# Mutating a nanobody against pyridoxamine 5'-phosphate oxidase

Target, pyridoxamine 5'-phosphate oxidase: MASDDAWRFLEHTRFGRLALSVANEPDIFPINYLAHDGKLLIRTNPGTKLAELTINDTVAFEIDGLAENEAWSVVLKGTARVLESQTEIDAASELPLAPWLKTLKYTFVEITPSSVRGIRFELGTEPERF

Starting nanobody, numbered sequentially along the chain: EVQLVESGGGLVQAGGSLRLSCAASGFTFSSFPMYWYRQAPGKQRVVVASIAISGDTIYSNSVKGRFTISRDNAKNTVYLQMNSLKPEDTAVYYCARQTLPGGIIGFHWGQGTQVTVSS

Structure prediction before any mutation:
């Protein structure tokens, strides 16, 4: 799967799994996201491990899906940062992310990709051994 | 409340055509990718086609070239044009939107519309 095709799958999905590590302790978050302007944007609650990332923390992100005779998977690797400038926060707030509850405060995390890889394979035949 | 209501299913001979519609309400329709899934008897519900906010479309290999997904944001409606229908296309067809926010990753589903393709 070409990287341009892998990016198209990211644009068709709003949920994925984000993997990160803080102090050598791995974690995985199911998250809502928006693929926008070649980056992923995530809105999260303050105080989560994700909201407390240091600048340019390395992450991996994965989405997958099933069709009748095929499966696909996309893995993105990149660097996460918490948006801190009011200009960036205001711009992020206008994007079509999940509806806000006006009584809740949110943190925006931006993921800048360093690689995007996808696979697409046919189903319906038992894989050889295992 | 998110509501998705499918229509346009029915019985059709192989080689025929049907157009499915899904009327959406309870959310900002233009801000979400939309999906058509189908579920054949005894099988898992699987994606058939999707349409991004930009209008970009992706199809499963089994329907590519025969089915066309489209959307009309002014009418809050997503469509599935199904041509060259085969008996293997017999299924309940569902319109879907991914859930937001929090909790379990999943979909809001419509009630489904039956498509039956006779040989």
């Amino acid at each position: 799967m070409a990287s341009d095709d892998a990016w198209r799958f990211l644009e068709h999905t709003r949920f994925g799994r984000l993997a990160l590590s803080v102090a050598n302790e791995p974690d995985i978050f199911p998250i809502n996201y928006l693929a926008h302007d070649g980056k992923l944007l995530i809105r999260t609650n303050p105080g989560t491990k994700l909201a407390e990332l240091t600048i340019n923390d390395t992450v991996a992100f994965e989405i997958d899906g099933l069709a009748e005779n095929e499966a696909w998977s996309v893995v993105l690797k990149g660097t996460a940062r918490v948006l801190e400038s009011q200009t960036e926060i205001d711009a992020a707030s206008e994007l079509p992310l999940a509806p806000w509850l006006k009584t809740l405060k949110y943190t925006f995390v931006e993921i800048t990709p360093s690689s995007v890889r996808g696979i697409r394979f046919e189903l319906g035949t038992e894989p050889e051994r295992f | 409340e998110v509501q998705l209501v499918e229509s346009g299913g029915g019985l059709v001979q192989a080689g025929g055509s049907l157009r499915l519609s899904c009327a959406a309400s309870g959310f900002t329709f233009s801000s979400f990718p939309m999906y058509w899934y189908r579920q054949a008897p005894g099988k898992q519900r699987v994606v058939v086609a999707s349409i991004a906010i930009s209008g970009d479309t992706i199809y499963s290999n089994s329907v590519k070239g025969r089915f066309t997904i489209s959307r009309d944001n002014a009418k809050n409606t997503v469509y599935l044009q199904m041509n060259s229908l085969k008996p293997e296309d017999t299924a309940v067809y569902y319109c879907a939107r991914q859930t937001l926010p929090g909790g379990i990753i999943g979909f809001h589903w419509g009630q489904g519309t039956q498509v039956t393709v006779s040989s």

All structures and effects on binding described here were computed, not measured.

## Mutant 1

Q to E at position 98, in the nanobody's CDR3, sharply decreased predicted affinity. Q98 had rested against target T13 and R14 and hydrogen-bonded to the backbone of R14 and F15. The mutant had no reliable pose, perhaps because glutamate adds a charge and cannot donate a hydrogen bond to a backbone carbonyl.

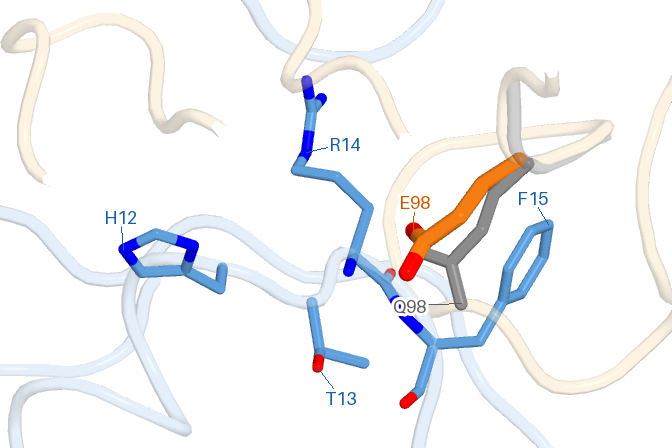
Q to E at position 98 is overlaid on the parent pose, with the old side chain gray, the new one orange and target H12 to F15 blue. Only one of the repeated predictions is pictured each time, with dashes for its possible hydrogen bonds; the discussion ignores those that don't recur across predictions.

## Mutant 2

With A to N at position 52, in CDR2, the modelled interface deteriorated badly. Alanine's methyl group had sat against target H12. No convincing complex emerged with asparagine, suggesting little room there for a larger, polar group.

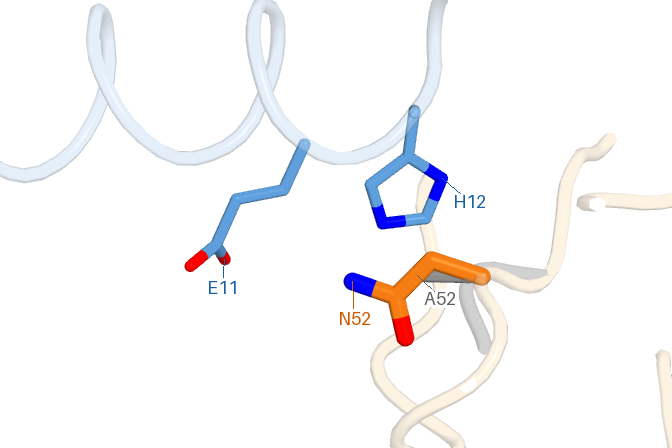
A to N at position 52 is overlaid on the parent pose beside target E11 and H12.

## Mutant 3

F to Y at position 32, in CDR1, greatly increased predicted affinity, and this mutant became the parent sequence. Phenylalanine had only grazed target R14, whereas tyrosine also brushed A98 and P99. Elsewhere, binder P33 gained packing against target T13, binder L100 against P30, and binder I105 against G16. Since tyrosine's own contacts were light, its hydroxyl may have helped by shifting how the surrounding loops settled.

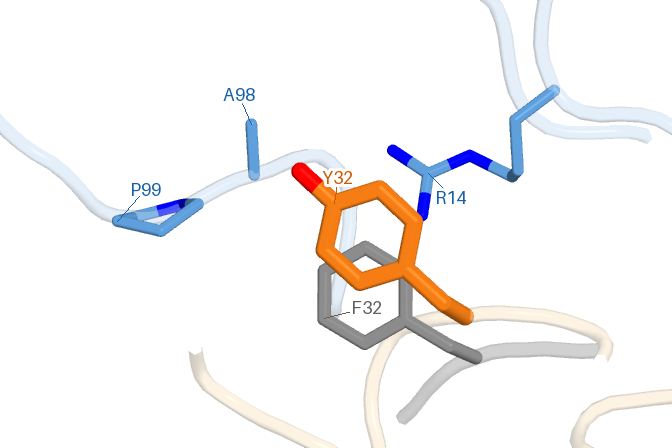
F to Y at position 32 is shown with target R14, A98 and P99.

## Mutant 4

Predicted affinity decreased steeply with Q to I at position 98. In the new parent sequence, Q98 lay against target T13 and F15 and hydrogen-bonded to the R14 backbone. Isoleucine's branched hydrocarbon cannot make that bond, which may explain why the mutant could not be placed with confidence.

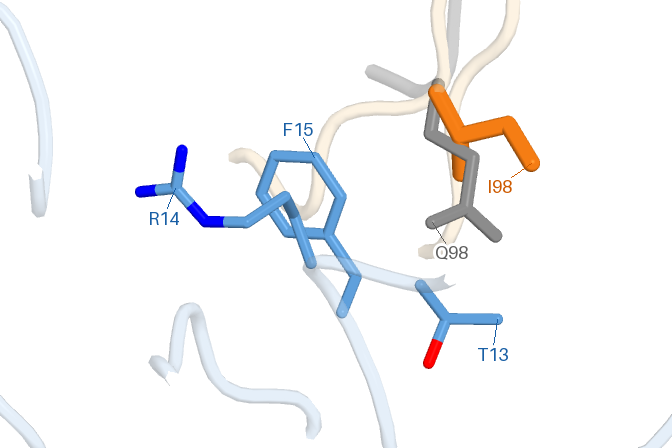
Q to I at position 98 is superimposed on the parent pose near target T13, R14 and F15.

## Mutant 5

Y to N at position 35 and G to A at position 103 together made the modelled interface deteriorate severely. In CDR1, Y35 had hydrogen-bonded to the backbone of target H12, while G103 in CDR3 had skimmed target P30. Asparagine may be too short for that bond, but the pose was uncertain and the two effects could not be separated.

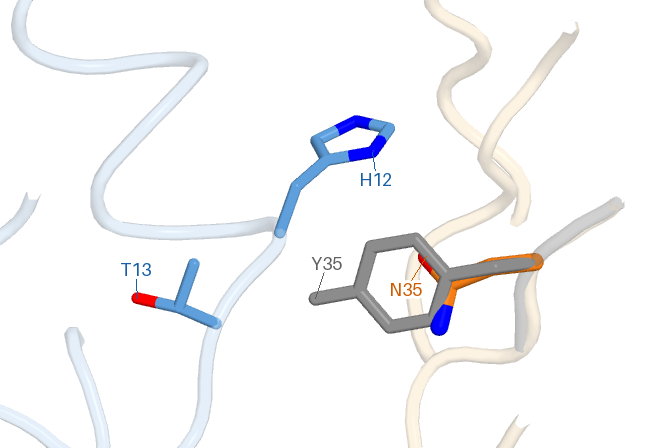
Y to N at position 35 is overlaid on the parent pose beside target H12 and T13.

## Mutant 6

Q to E at position 98, now in the Y32 background, again caused a large decrease in predicted affinity. No dependable pose remained. Glutamate has nearly glutamine's shape, so the repeat pointed to a need for the neutral amide beside the target's R14 backbone.

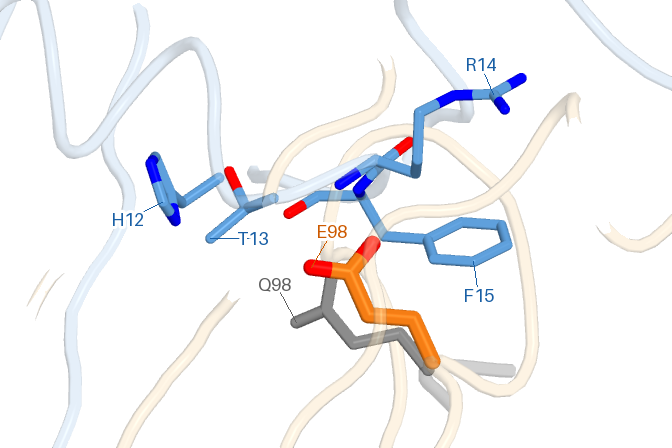
Q to E at position 98 is placed on the parent pose with target H12 to F15.

## Mutant 7

The modelled interface deteriorated greatly after D to N at position 56, in CDR2. D56 had formed a salt bridge with target R8 and hydrogen bonds with H12, although it lay near the like-charged E11. Asparagine left the binding mode unresolved. Losing the attraction to R8 probably cost more than easing any repulsion from E11 returned.

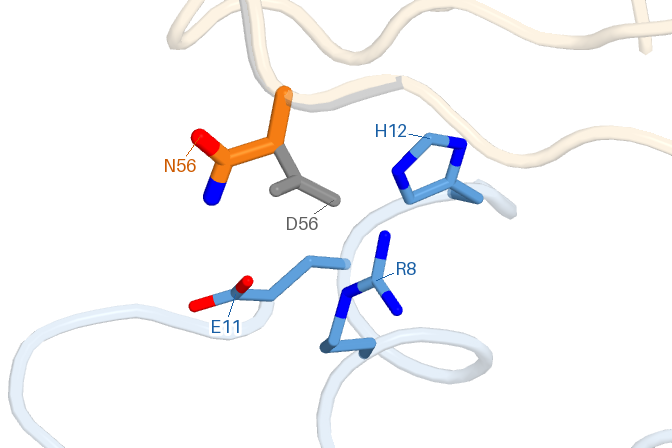
D to N at position 56 is overlaid on the parent pose among target R8, E11 and H12.

## Mutant 8

I to T at position 58, also in CDR2, strongly decreased predicted affinity. Isoleucine had nestled against R8, F9 and H12 on the target's helix. The mutant lacked a credible pose, plausibly because the smaller, more polar threonine covers that patch poorly.

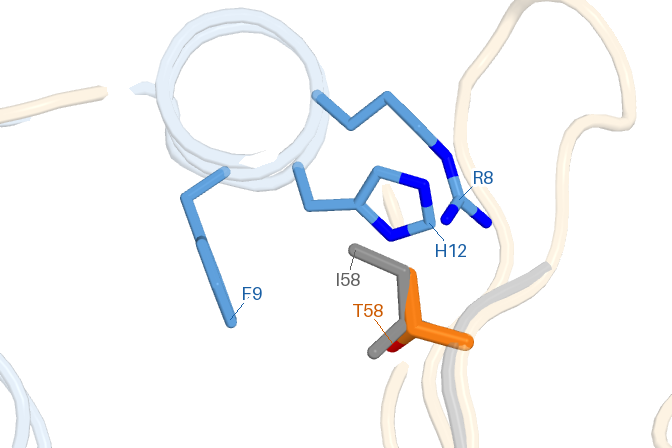
I to T at position 58 is superimposed on the parent pose against target R8, F9 and H12.

## Mutant 9

A large decrease in predicted affinity followed Y to S at position 35. The complex could not be modelled reliably. Serine keeps a hydroxyl but holds it close to the main chain, probably too far away to reproduce tyrosine's bond to the target's H12 backbone.

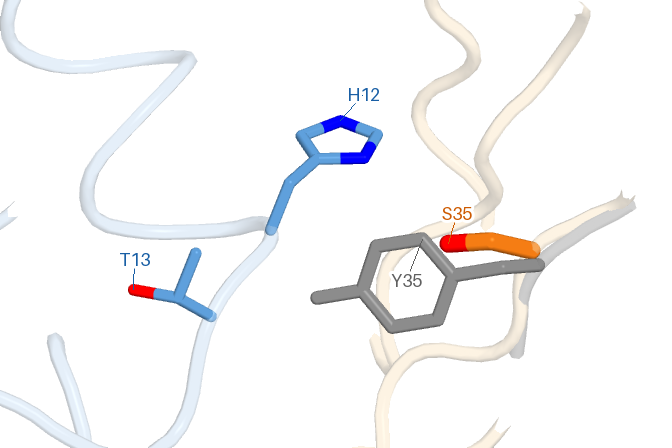
Y to S at position 35 is shown with target H12 and T13.

## Mutant 10

With S to N at position 50 and I to A at position 53, both in CDR2, the modelled interface deteriorated drastically. S50 had hydrogen-bonded to target H12, and I53 had made glancing contact with target R14, L34 and P96. No clear pose survived. Crowding near H12 was one possible cause, but either mutation could have been responsible.

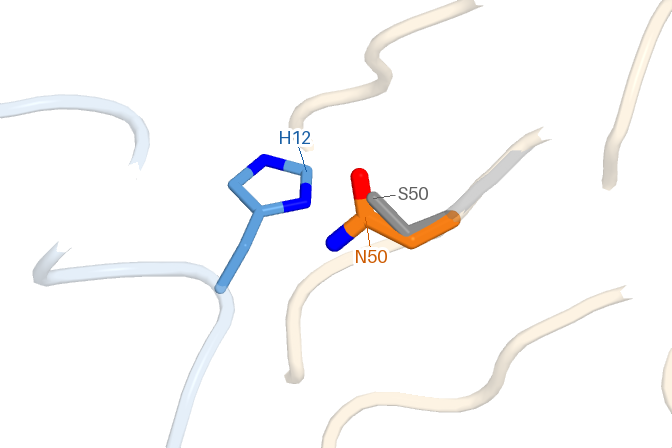
S to N at position 50 is overlaid on the parent pose next to target H12.

## Mutant 11

P to R at position 33, in CDR1, decreased predicted affinity by a wide margin. Proline's compact ring had fitted against target H12, T13 and R14. Arginine gave no trustworthy pose; it may have been too bulky, loosened the loop or brought positive charge too near R14.

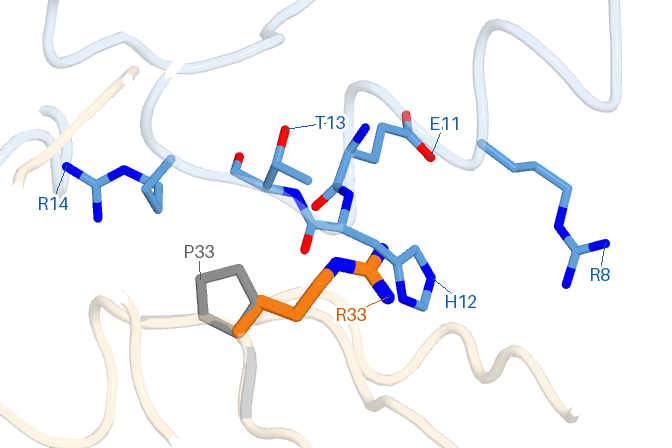
P to R at position 33 is placed on the parent pose with target R8 and E11 to R14.

## Mutant 12

For S to L at position 50, the modelled interface deteriorated heavily. Leucine removed the hydroxyl that had bonded to target H12, and the nanobody's placement became uncertain. Like the earlier asparagine-containing mutant, this was consistent with a site suited to a small hydrogen-bonding side chain.

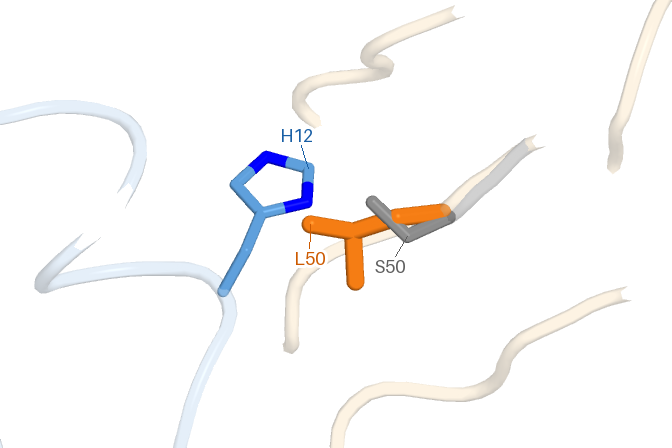
S to L at position 50 is superimposed on the parent pose beside target H12.

## Mutant 13

Y to L at position 32 decreased predicted affinity. Leucine packed more fully against target R14 but lost tyrosine's light contacts with A98 and P99. Reaching that target loop, which phenylalanine had not done either, seemed more valuable than closer contact with R14.

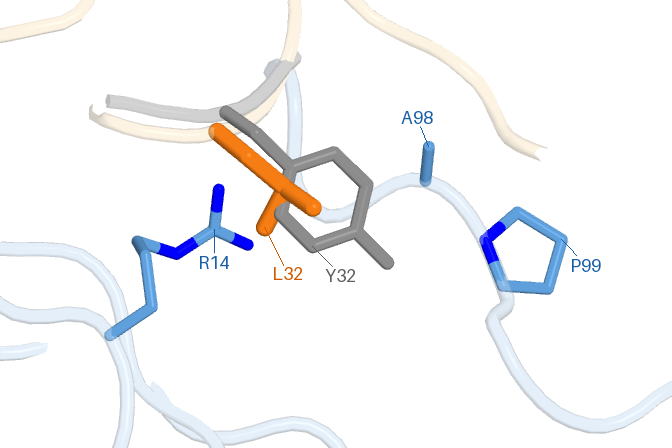
Y to L at position 32 is shown near target R14, A98 and P99.

## Mutant 14

Y to F at position 35 produced a severe deterioration of the modelled interface. Only the hydroxyl was removed, yet no reliable pose remained. Together with the serine result, this suggested that bonding to the target's H12 backbone takes both the hydroxyl and the ring that positions it.

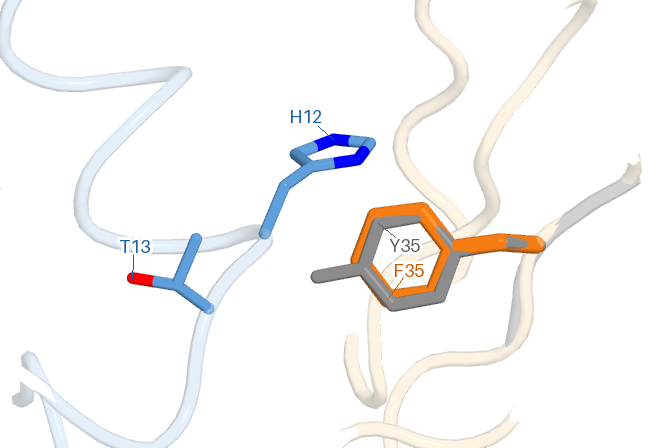
Y to F at position 35 is overlaid on the parent pose near target H12 and T13.

## Mutant 15

When T to Q at position 57 accompanied I to Y at position 105, predicted affinity decreased. Position 57, in CDR2, kept its backbone hydrogen bond to target R8. In CDR3, I105 had covered target F15, G16 and P30, but tyrosine found no lasting contact. Binder P33 also lost target T13, and Q98 and L100 lost F15, although binder P101 gained target N32. Poor fit of the larger ring seemed the likelier cause, but neither mutation was tested alone.

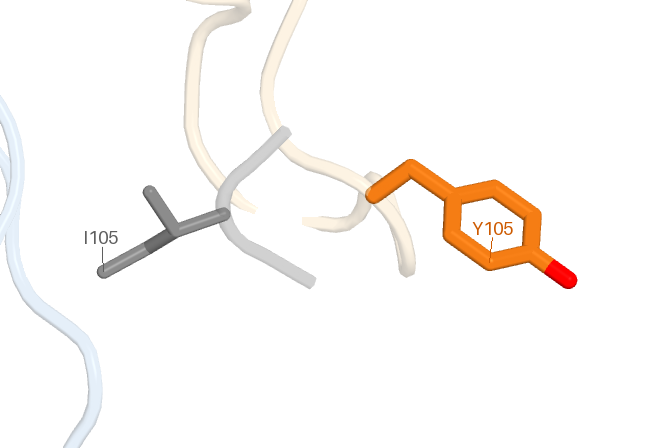
I to Y at position 105 is shown with the parent overlaid on the mutant's pose and no target residue close enough to draw.

## Mutant 16

Combining P to Q at position 33 with L to W at position 100 sharply decreased predicted affinity. P33 had leaned on target H12 through R14, and L100, in CDR3, on target F15 and P30. Both replacements were larger and either might have crowded the interface, but without a dependable pose the cause stayed open.

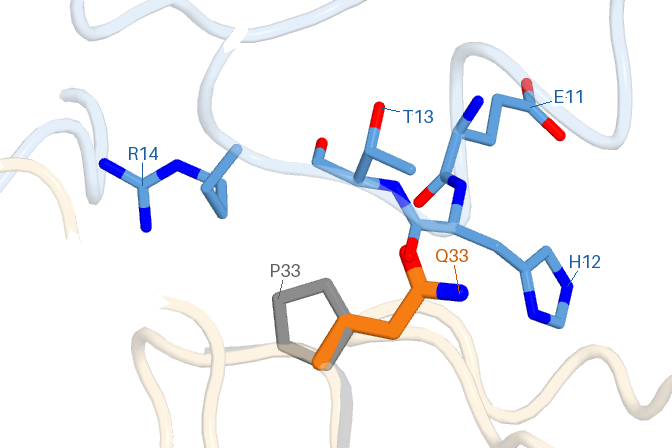
P to Q at position 33 is placed on the parent pose alongside target E11 to R14.

## Mutant 17

With T to S at position 99, in CDR3, the modelled interface improved, giving a new parent sequence. Both residues only brushed target F15, so the local contact did not explain the gain. Binder Y32 gained packing against target A98, while framework V46 lost its packing against target A67. Removing a methyl group may have let the loops settle differently.

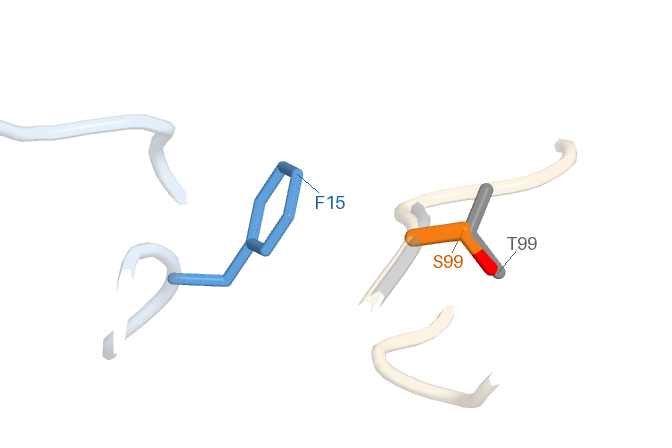
T to S at position 99 is shown beside target F15.

## Mutant 18

I to M at position 58 together with P to E at position 101 increased predicted affinity, and both were kept. Methionine retained the contacts with target R8, F9 and H12. Position 101, in CDR3, had no persistent target contact before or after, but neighbouring L100 gained packing against target I31. Methionine's flexibility or a loop freed from proline could have helped; neither was isolated.

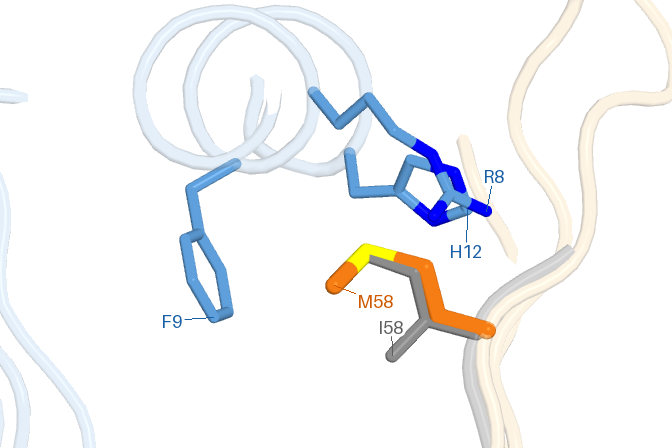
I to M at position 58 is shown against target R8, F9 and H12.

## What the target wants from a binder

The best design was mutant 18, with predicted affinity far above the start and a confidently modelled interface. It carried F to Y at position 32, I to M at position 58, T to S at position 99 and P to E at position 101.

Final sequence: EVQLVESGGGLVQAGGSLRLSCAASGFTFSSYPMYWYRQAPGKQRVVVASIAISGDTMYSNSVKGRFTISRDNAKNTVYLQMNSLKPEDTAVYYCARQSLEGGIIGFHWGQGTQVTVSS

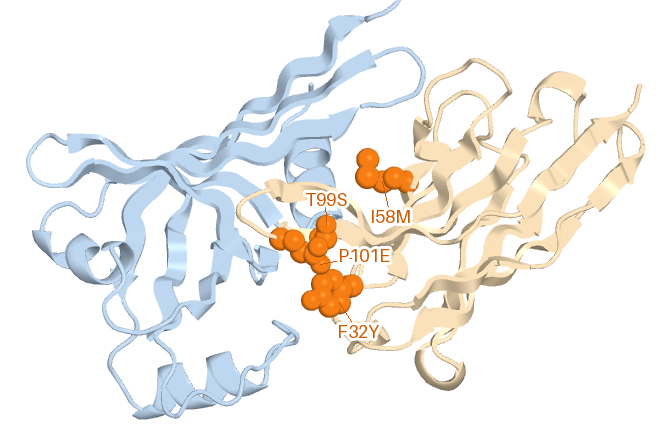
The whole final complex is shown with the target pale blue, the binder pale orange and side chains that differ from the start as orange spheres.

The predictions favored a close fit along target R8 to F15, centred on H12. On the binder, that meant compact residues at P33, S50 and A52, a negative charge at D56 facing target R8, and a sizeable hydrophobic side chain at position 58. The Y35 hydroxyl and Q98 amide supplied hydrogen bonds to the target's backbone.

Around that core, they favored tyrosine at position 32, which in the final model hydrogen-bonded to the backbone of target A98, and serine at position 99. Aliphatic L100 and I105 covered target F15 and P30, though both were varied only in double mutants. Framework R38 formed a salt bridge with target E68, but its importance went untested.

The predictions argued against adding bulk around target H12, neutralizing binder D56, putting a small polar residue at position 58, or replacing Y35 or Q98, even with close chemical relatives.